# Fitting a minibinder to the chaperone SecB

An arginine stands out in this binding site, meeting both an acidic side chain and an aromatic ring of the starting binder. It belongs to the target, the protein-export chaperone SecB from Pseudomonadales. All structures and binding outcomes here come from computation, not measurement.

SecB sequence: MKLSALQLKHYHYSHLQLESVDSEQLVGKEPSSPYWVPSANKIQTTITVGEPETQEVASQYAFVMSLQLSYQEKDFPYKFVVALDGVFVCNEKEELTDSFQHELVVNATSILYSTVREQLLTLSSRQKFGPLMLPSLDFKSLQRADSDKES

Starting binder sequence: EEEEEEELEERLREIIRRMAEVYREVREKSSELNLEEFQELLVEVLRENGFKVELFTVDSSSV

Structure prediction before any mutation:
Amino acid sequence: MKLSALQLKHYHYSHLQLESVDSEQLVGKEPSSPYWVPSANKIQTTITVGEPETQEVASQYAFVMSLQLSYQEKDFPYKFVVALDGVFVCNEKEELTDSFQHELVVNATSILYSTVREQLLTLSSRQKFGPLMLPSLDFKSLQRADSDKES
Amino acid sequence: EEEEEEELEERLREIIRRMAEVYREVREKSSELNLEEFQELLVEVLRENGFKVELFTVDSSSV
């Protein structure tokens, strides 16, 4: 078995909030399986990637990512707000092309998302409404959000 | 020789130290923030600490 070029070196939650929400709009609602599964297109997802500016070596070897997820729907018994942050190291590539950088971002996002999925499943498993499970997502469609936020 | 590996390791330690400073500052200010405000603060603090910041979203697709 061979180590991945991308390694997660450190992580922690900056936010981790899960609430059970009981409302009239849950009447008659049941999970689609033994799990409550959020609608994939309703999960608010933002990924922040930080690379040191003096970075030719550092950008090839280290970066940080914050994966931010939230969900709140009136016909769903859980609300969550999560920010999971990670430090990643890549030991393989000397050249940082846009395509390779995108691949690293996709893989890093998948690692953090899977971590959040297990955490939320664990936290919810003994809750009144039963286990919450994040759906599998295809992060290949991640796109750089140009922050054209003009003041 | 091994000087390149030691230099890389020191740069990684420096990145971790700078990230700890970023998270400390964000943590001090974020206890009352929603997630969108947290993201804005994180971006601002990262840039102030010498990080180039890129944002990515899950494509909600304009299907």
């Amino acid at each position: 078995m061979k180590l991945s070029a991308l390694q997660l070196k450190h992580y922690h939650y900056s936010h981790l909030q899960l609430e059970s929400v009981d409302s009239e709009q849950l009447v008659g609602k049941e999970p689609s399986s033994p799990y409550w599964v959020p609608s994939a297109n309703k999960i608010q997802t933002t990924i922040t990637v930080g690379e040191p500016e003096t970075q030719e070596v550092a950008s090839q070897y280290a970066f940080v990512m914050s994966l931010q997820l939230s969900y709140q729907e009136k016909d769903f018994p859980y609300k969550f707000v999560v920010a999971l942050d990670g430090v990643f190291v890549c030991n393989e590539k000397e050249e940082l092309t846009d395509s390779f950088q995108h691949e690293l971002v996709v893989n890093a996002t998948s690692i953090l998302y899977s971590t959040v999925r297990e955490q939320l499943l664990t936290l919810s498993s003994r809750q009144k409404f039963g286990p919450l499970m994040l759906p599998s997502l295809d992060f290949k469609s991640l796109q750089r959000a140009d922050s054209d936020k003009e003041s | 020789e091994e000087e390149e590996e030691e230099e890389l390791e020191e740069r990684l330690r420096e990145i971790i130290r700078r990230m700890a400073e970023v998270y400390r500052e964000v943590r001090e200010k974020s206890s009352e923030l929603n997630l969108e405000e947290f993201q804005e603060l994180l971006v601002e603090v990262l840039r102030e600490n010498g990080f180039k910041v890129e944002l990515f979203t899950v494509d909600s697709s304009s299907v």

The 63-residue binder lays two helices across a sheet of SecB and pairs its own strand with the target's strands around Val49 and Gln143, beside that arginine, Arg144. Below, target residues are marked as SecB's, and all others are the binder's. Each mutant is made from the best design so far and compared with it, and only advantageous mutants are carried forward.

## Serine in place of Val58, glycine in place of Asp59

Val58 ends the binder's strand against SecB Thr45, while Asp59, in the following loop, rests on SecB Ser141 and Gln143. Replacing both is predicted to be tolerated. The smaller residues only graze the target, suggesting that the original contacts contribute little.

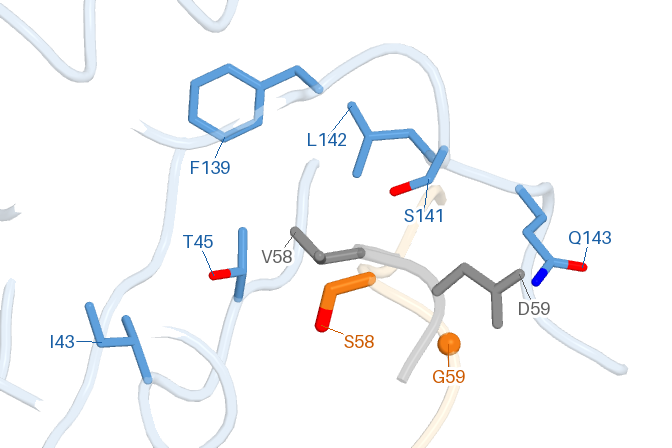
Serine and glycine in place of Val58 and Asp59 near SecB Thr45, Ser141 and Gln143, with old side chains gray, new ones orange and target residues blue. These views use one predicted model apiece and draw its polar contacts as dashes; some don't hold up in repeat predictions, and the text doesn't count them.

## Aspartate in place of Glu54

Glu54, on the strand, forms a salt bridge with SecB Arg144 and a hydrogen bond with SecB Gln101, close to the like charge of SecB Glu51. The shorter acid is predicted to be tolerated. It loses that hydrogen bond but keeps the salt bridge and the backbone pairing with SecB Val49, which apparently suffice.

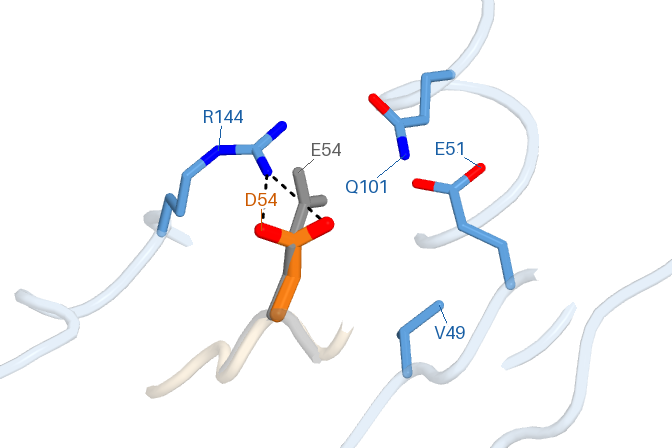
Aspartate in place of Glu54, with SecB Val49, Glu51, Gln101 and Arg144.

## Threonine in place of Arg11

From the first helix, Arg11 only brushes SecB Thr54 and Val57. Threonine here is predicted to be neutral. It makes no lasting target contact, and there was probably little to lose.

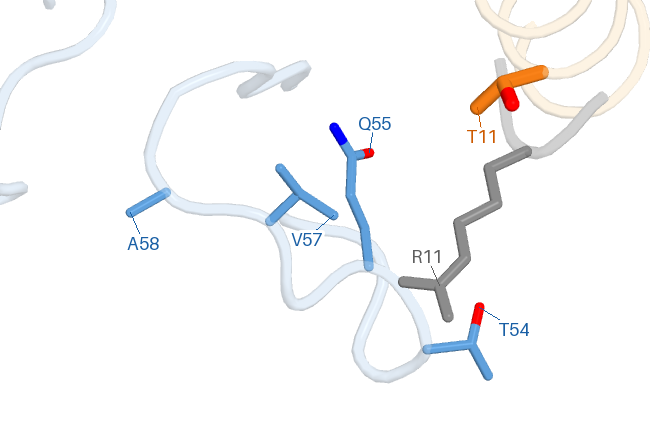
Threonine in place of Arg11, near SecB Thr54 and Val57.

## Tyrosine in place of Leu12, glutamine in place of Val53

Leu12, in the first helix, sits against SecB Ala62 and Val89, while Val53 on the strand skims SecB Thr48 and Val49. Together the replacements are predicted to be damaging. No reliable bound arrangement emerges. Larger, more polar residues may fit these spots poorly, but either replacement could be responsible.

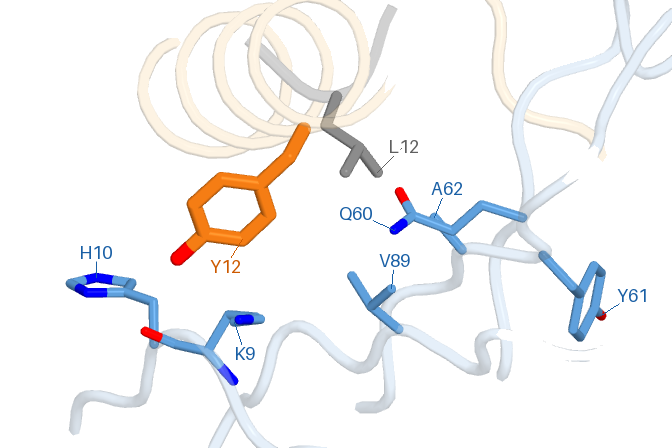
Tyrosine in place of Leu12, near SecB Gln60, Ala62 and Val89.

## Aspartate in place of Leu8, glutamine in place of Val63

Leu8, in the first helix, hardly reaches SecB Val57, and the terminal Val63 has no steady partner. This mutant is predicted to be advantageous and becomes the best design so far. Asp8 settles against SecB Val57 and hydrogen-bonds to SecB Ser59, while Glu54 no longer lies close to SecB Glu51. Gln63 stays free, so an acid engaging the target's loop is the likelier explanation, though neither replacement is tested alone.

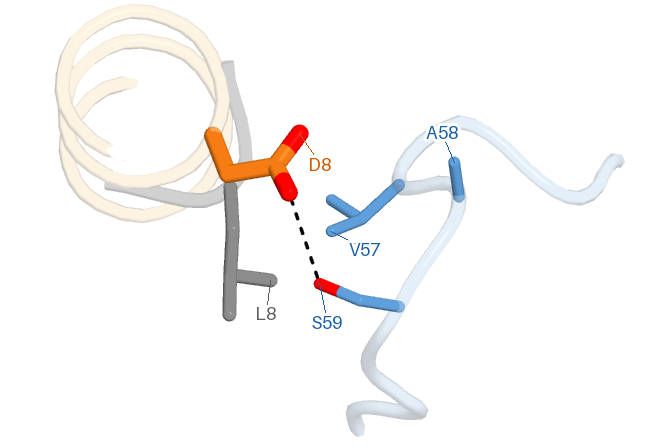
Aspartate in place of Leu8 beside SecB Val57, Ala58 and Ser59, with the old binder laid onto the new pose.

## Serine in place of Leu42

Leu42 reaches from the second helix to SecB Thr48. Its replacement is predicted to be damaging. Serine hydrogen-bonds to SecB Gln68 instead, which probably cannot repay the loss of leucine's nonpolar packing.

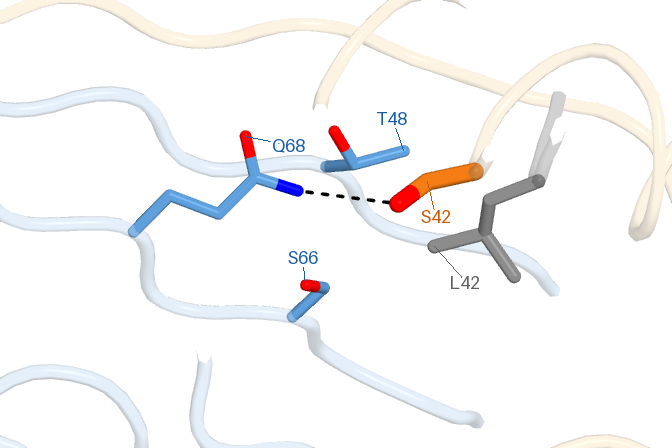
Serine in place of Leu42, with SecB Thr48, Ser66 and Gln68.

## Isoleucine in place of Leu55

The strand's Leu55 touches SecB Thr48 and shares a backbone hydrogen bond with SecB Ala145. Isoleucine is predicted to be tolerated. The bond survives and the packing shifts to that alanine, seemingly an even trade.

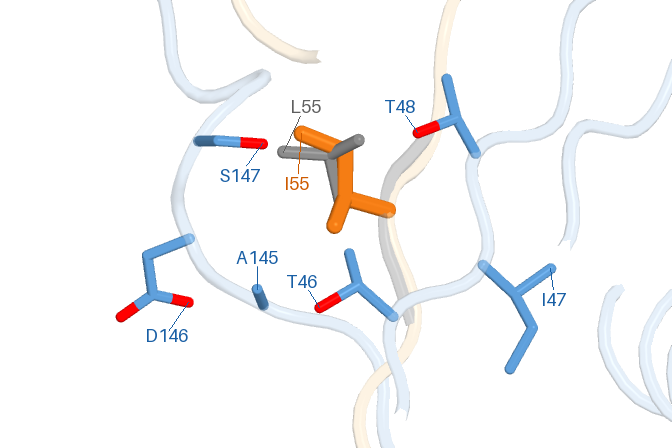
Isoleucine in place of Leu55, near SecB Thr48 and Ala145.

## Valine in place of Ile15, aspartate in place of Glu54

Ile15, in the first helix, now just skims SecB Val57 and Ala62, while Glu54 lies against SecB Arg144 in a salt bridge. Shortening both is predicted to be neutral. Val15 remains peripheral, and Asp54 keeps the bridge, though near the negative SecB Glu51. The main interactions appear intact.

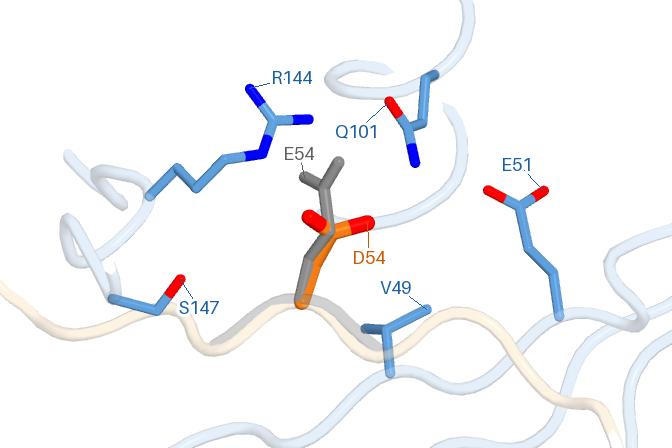
Aspartate in place of Glu54, near SecB Glu51 and Arg144.

## Arginine in place of Leu12, isoleucine in place of Val53

Leu12 leans on SecB Val89, and Val53 lightly meets the SecB strand from Thr48 to Gly50. This pair is predicted to be severely damaging. The binder cannot be placed with confidence. Putting a charge against a nonpolar patch seems more disruptive than slightly enlarging a valine, but the effects are not separated.

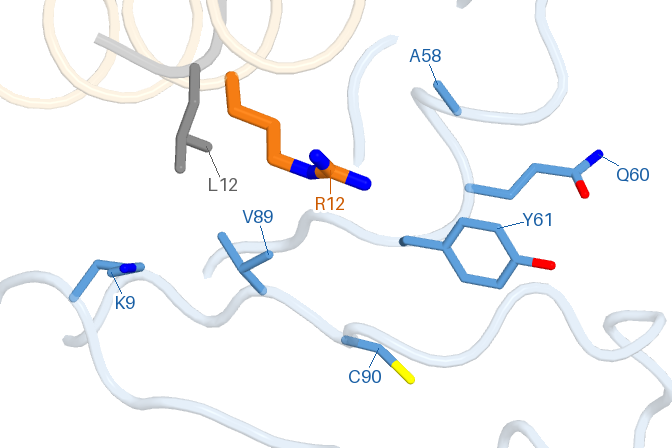
Arginine in place of Leu12, near SecB Lys9, Gln60 and Val89.

## Arginine in place of Lys52, lysine in place of Glu54

On the strand, Lys52 lies against SecB Glu51 and pairs with its backbone, while Glu54 bridges to SecB Arg144. The mutant is predicted to be tolerated. Both new residues form salt bridges with SecB Glu51, and Lys54 hydrogen-bonds to SecB Gln101. These gains plausibly offset placing a positive charge beside SecB Arg144.

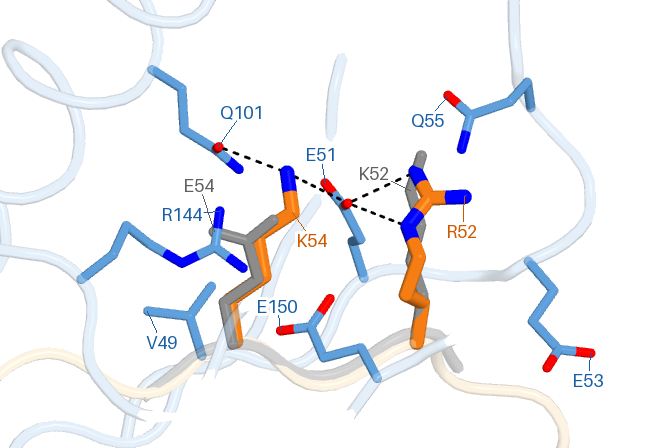
Arginine and lysine in place of Lys52 and Glu54, with SecB Glu51, Gln101 and Arg144.

## Tyrosine in place of Gln39, phenylalanine in place of Glu54

Gln39, in the second helix, contacts SecB Gln68, and Glu54 pairs its charge with SecB Arg144. Introducing both rings is predicted to be highly damaging. With no dependable complex, contacts cannot explain why. Crowding at either site, or the lost salt bridge, could contribute.

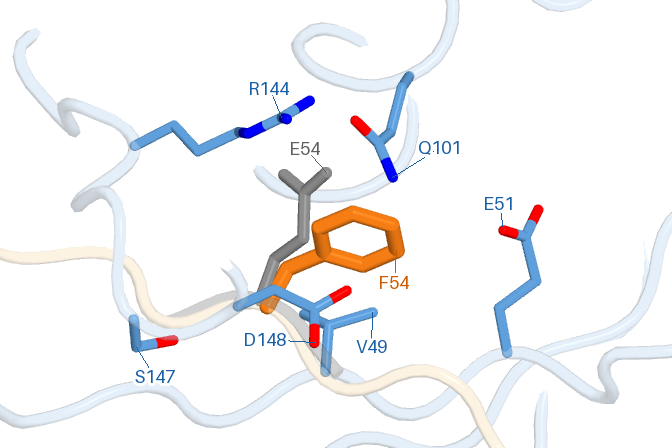
Phenylalanine in place of Glu54, near SecB Glu51, Gln101 and Arg144.

## Arginine in place of Lys52, isoleucine in place of Phe56

Lys52 adjoins SecB Glu51, while the strand's Phe56 nestles among SecB Val49, Val105, Leu142, Gln143 and Arg144. The combination is predicted to be damaging. Arg52 gains a salt bridge, but Ile56 packs only against SecB Ile47 and Leu142, and Thr57 loses its backbone bond to SecB Gln143. Isoleucine probably underfills the ring's pocket.

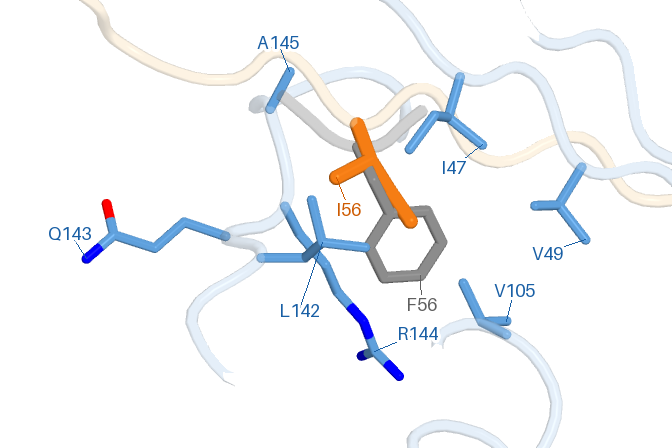
Isoleucine in place of Phe56, among SecB Ile47, Val49, Val105 and Leu142.

## Arginine in place of Lys52

Lys52, the backbone partner of SecB Glu51, now changes alone. The replacement is predicted to be tolerated. Arginine adds a salt bridge to that glutamate, perhaps worth little because water competes for surface charges. This points to Ile56 as the source of the previous mutant's damage.

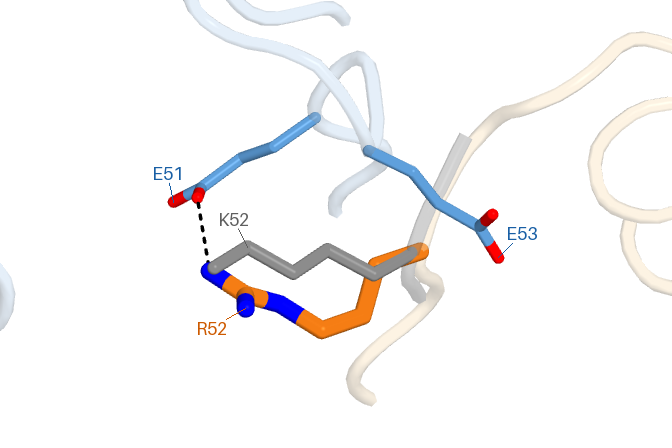
Arginine in place of Lys52, with SecB Glu51 and Glu53.

## Arginine in place of Phe38

Phe38, in the second helix, covers SecB Ser14, His15, Gln68 and Ala83. Arginine is predicted to be advantageous here and is carried forward. It still touches SecB Ala83, hydrogen-bonds to SecB Ser14, Ser66 and Gln68, and forms a salt bridge with SecB Asp85. This largely polar patch likely prefers a side chain that can satisfy its oxygen atoms, which a phenyl ring cannot do.

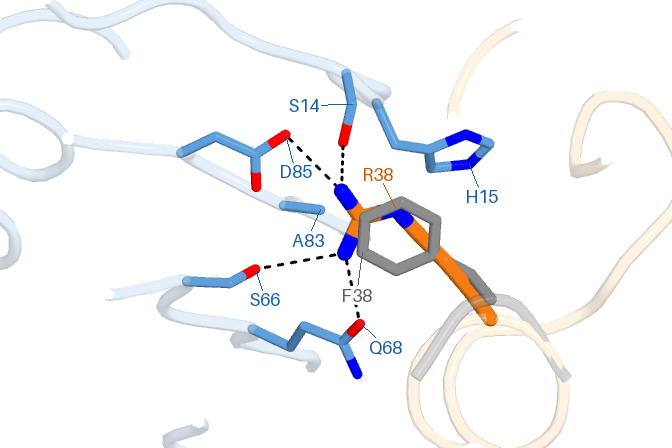
Arginine in place of Phe38, with SecB Ser14, Ser66, Gln68 and Asp85.

## Methionine in place of Arg38, alanine in place of Phe56

Arg38 holds the polar network around SecB Asp85, and Phe56 fills the pocket lined by SecB Ile47, Val49 and Val105. Exchanging both is predicted to be severely damaging. No trustworthy pose remains. Methionine cannot reproduce arginine's bonds, nor alanine the ring's bulk, so both losses may matter.

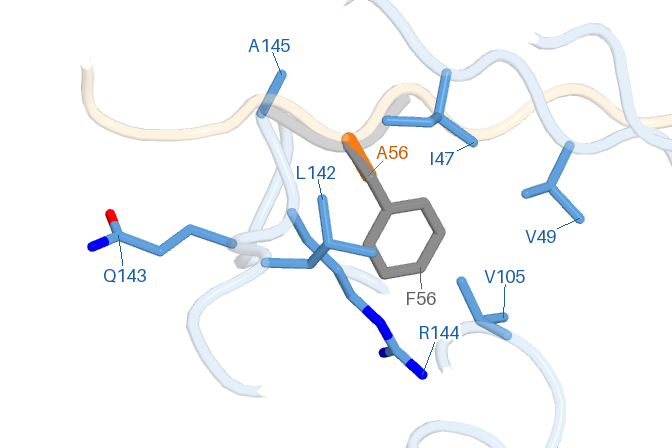
Alanine in place of Phe56, among SecB Ile47, Val49 and Val105.

## Asparagine in place of both Phe51 and Glu54

Phe51 begins the strand against SecB Glu51 and Pro52, while Glu54 bonds with SecB Gln101 and Arg144. This mutant is predicted to be strongly damaging. Asn51 loses the proline contact, and Asn54 retains only its backbone pairing. The first helix also trades contacts with the SecB loop around Val57 for others, including SecB Lys9 and His10. A looser strand may let the binder shift, though neither replacement can be singled out.

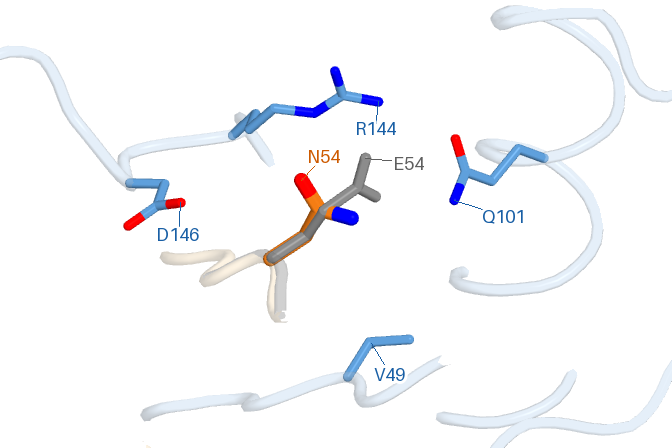
Asparagine in place of Glu54, with SecB Val49, Gln101 and Arg144.

## Methionine in place of Leu12, lysine in place of Glu54

Leu12 rests on SecB Val89, and Glu54 engages SecB Gln101 and Arg144. The pair is predicted to be advantageous, giving a new best design so far. Met12 reaches SecB Val57, Gln60 and Ala62. Lys54 hydrogen-bonds to SecB Gln101 and lies along SecB Arg144 despite their like charges, while Arg27 gains contact with SecB His12 and Ser14. Lys54 appeared earlier in a neutral pair, hinting that flexible, nonpolar methionine helps, but no mutant isolates it.

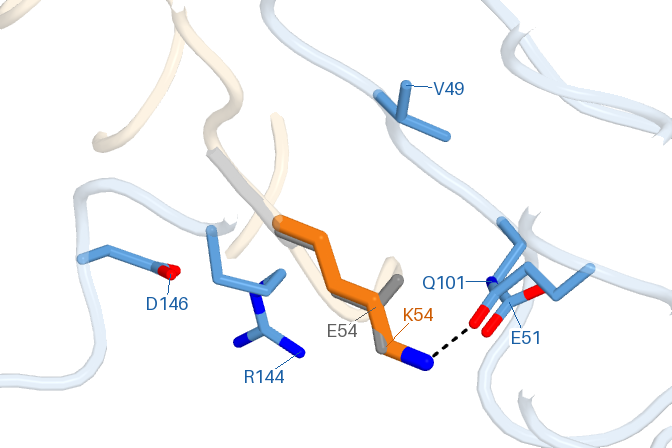
Lysine in place of Glu54, with SecB Glu51, Gln101, Arg144 and Asp146.

## Asparagine in place of Asp8, tyrosine in place of Phe56

Asp8 touches SecB Val57, and Phe56 occupies its pocket by SecB Val49 and Val105. These replacements are predicted to be tolerated. Asn8 keeps the loop contact, and Tyr56 preserves the ring's contacts while adding SecB Leu142. Similar shapes probably explain the similar result.

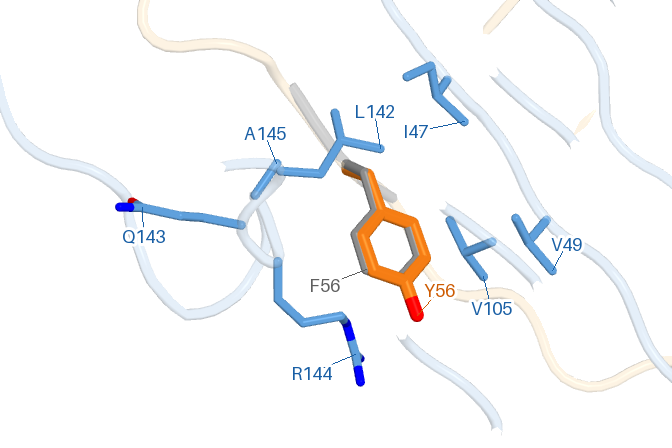
Tyrosine in place of Phe56, among SecB Ile47, Val49, Val105 and Leu142.

## What SecB wants from a binder

The best design overall carries Asp8, Met12, Arg38, Lys54 and Gln63. It is predicted to be far better than the starting binder, with a confidently modelled interface.

Final sequence: EEEEEEEDEERMREIIRRMAEVYREVREKSSELNLEERQELLVEVLRENGFKVKLFTVDSSSQ

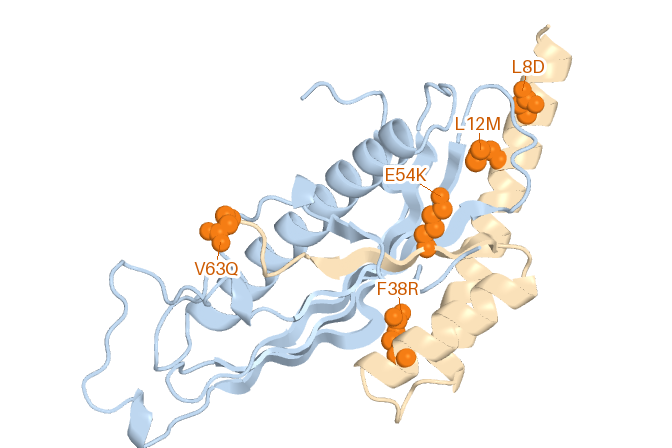
The final complex, with SecB pale blue, the binder pale orange and side chains that differ from the start as orange spheres.

The predictions favor a binder strand paired with SecB's backbone and anchored by an aromatic ring at position 56. On the second helix, they favor arginine at 38 for the polar patch around SecB Asp85, and leucine over serine at 42. On the first, paired replacements suggest methionine or leucine at 12 and a short polar residue at 8. Position 54 accepts glutamate, aspartate or lysine, perhaps because both charges lie nearby on SecB. Met19 and Tyr23 also pack across the target's sheet, but remain untested.

The predictions argue against shrinking Phe56 or giving up Leu42's packing. Less certainly, because these replacements came in pairs, they disfavor tyrosine or arginine at 12, tyrosine at 39, asparagine at 51, and phenylalanine or asparagine at 54. Positions 11, 15, 52, 55, 58 and 59 accept the replacements tried with little predicted effect.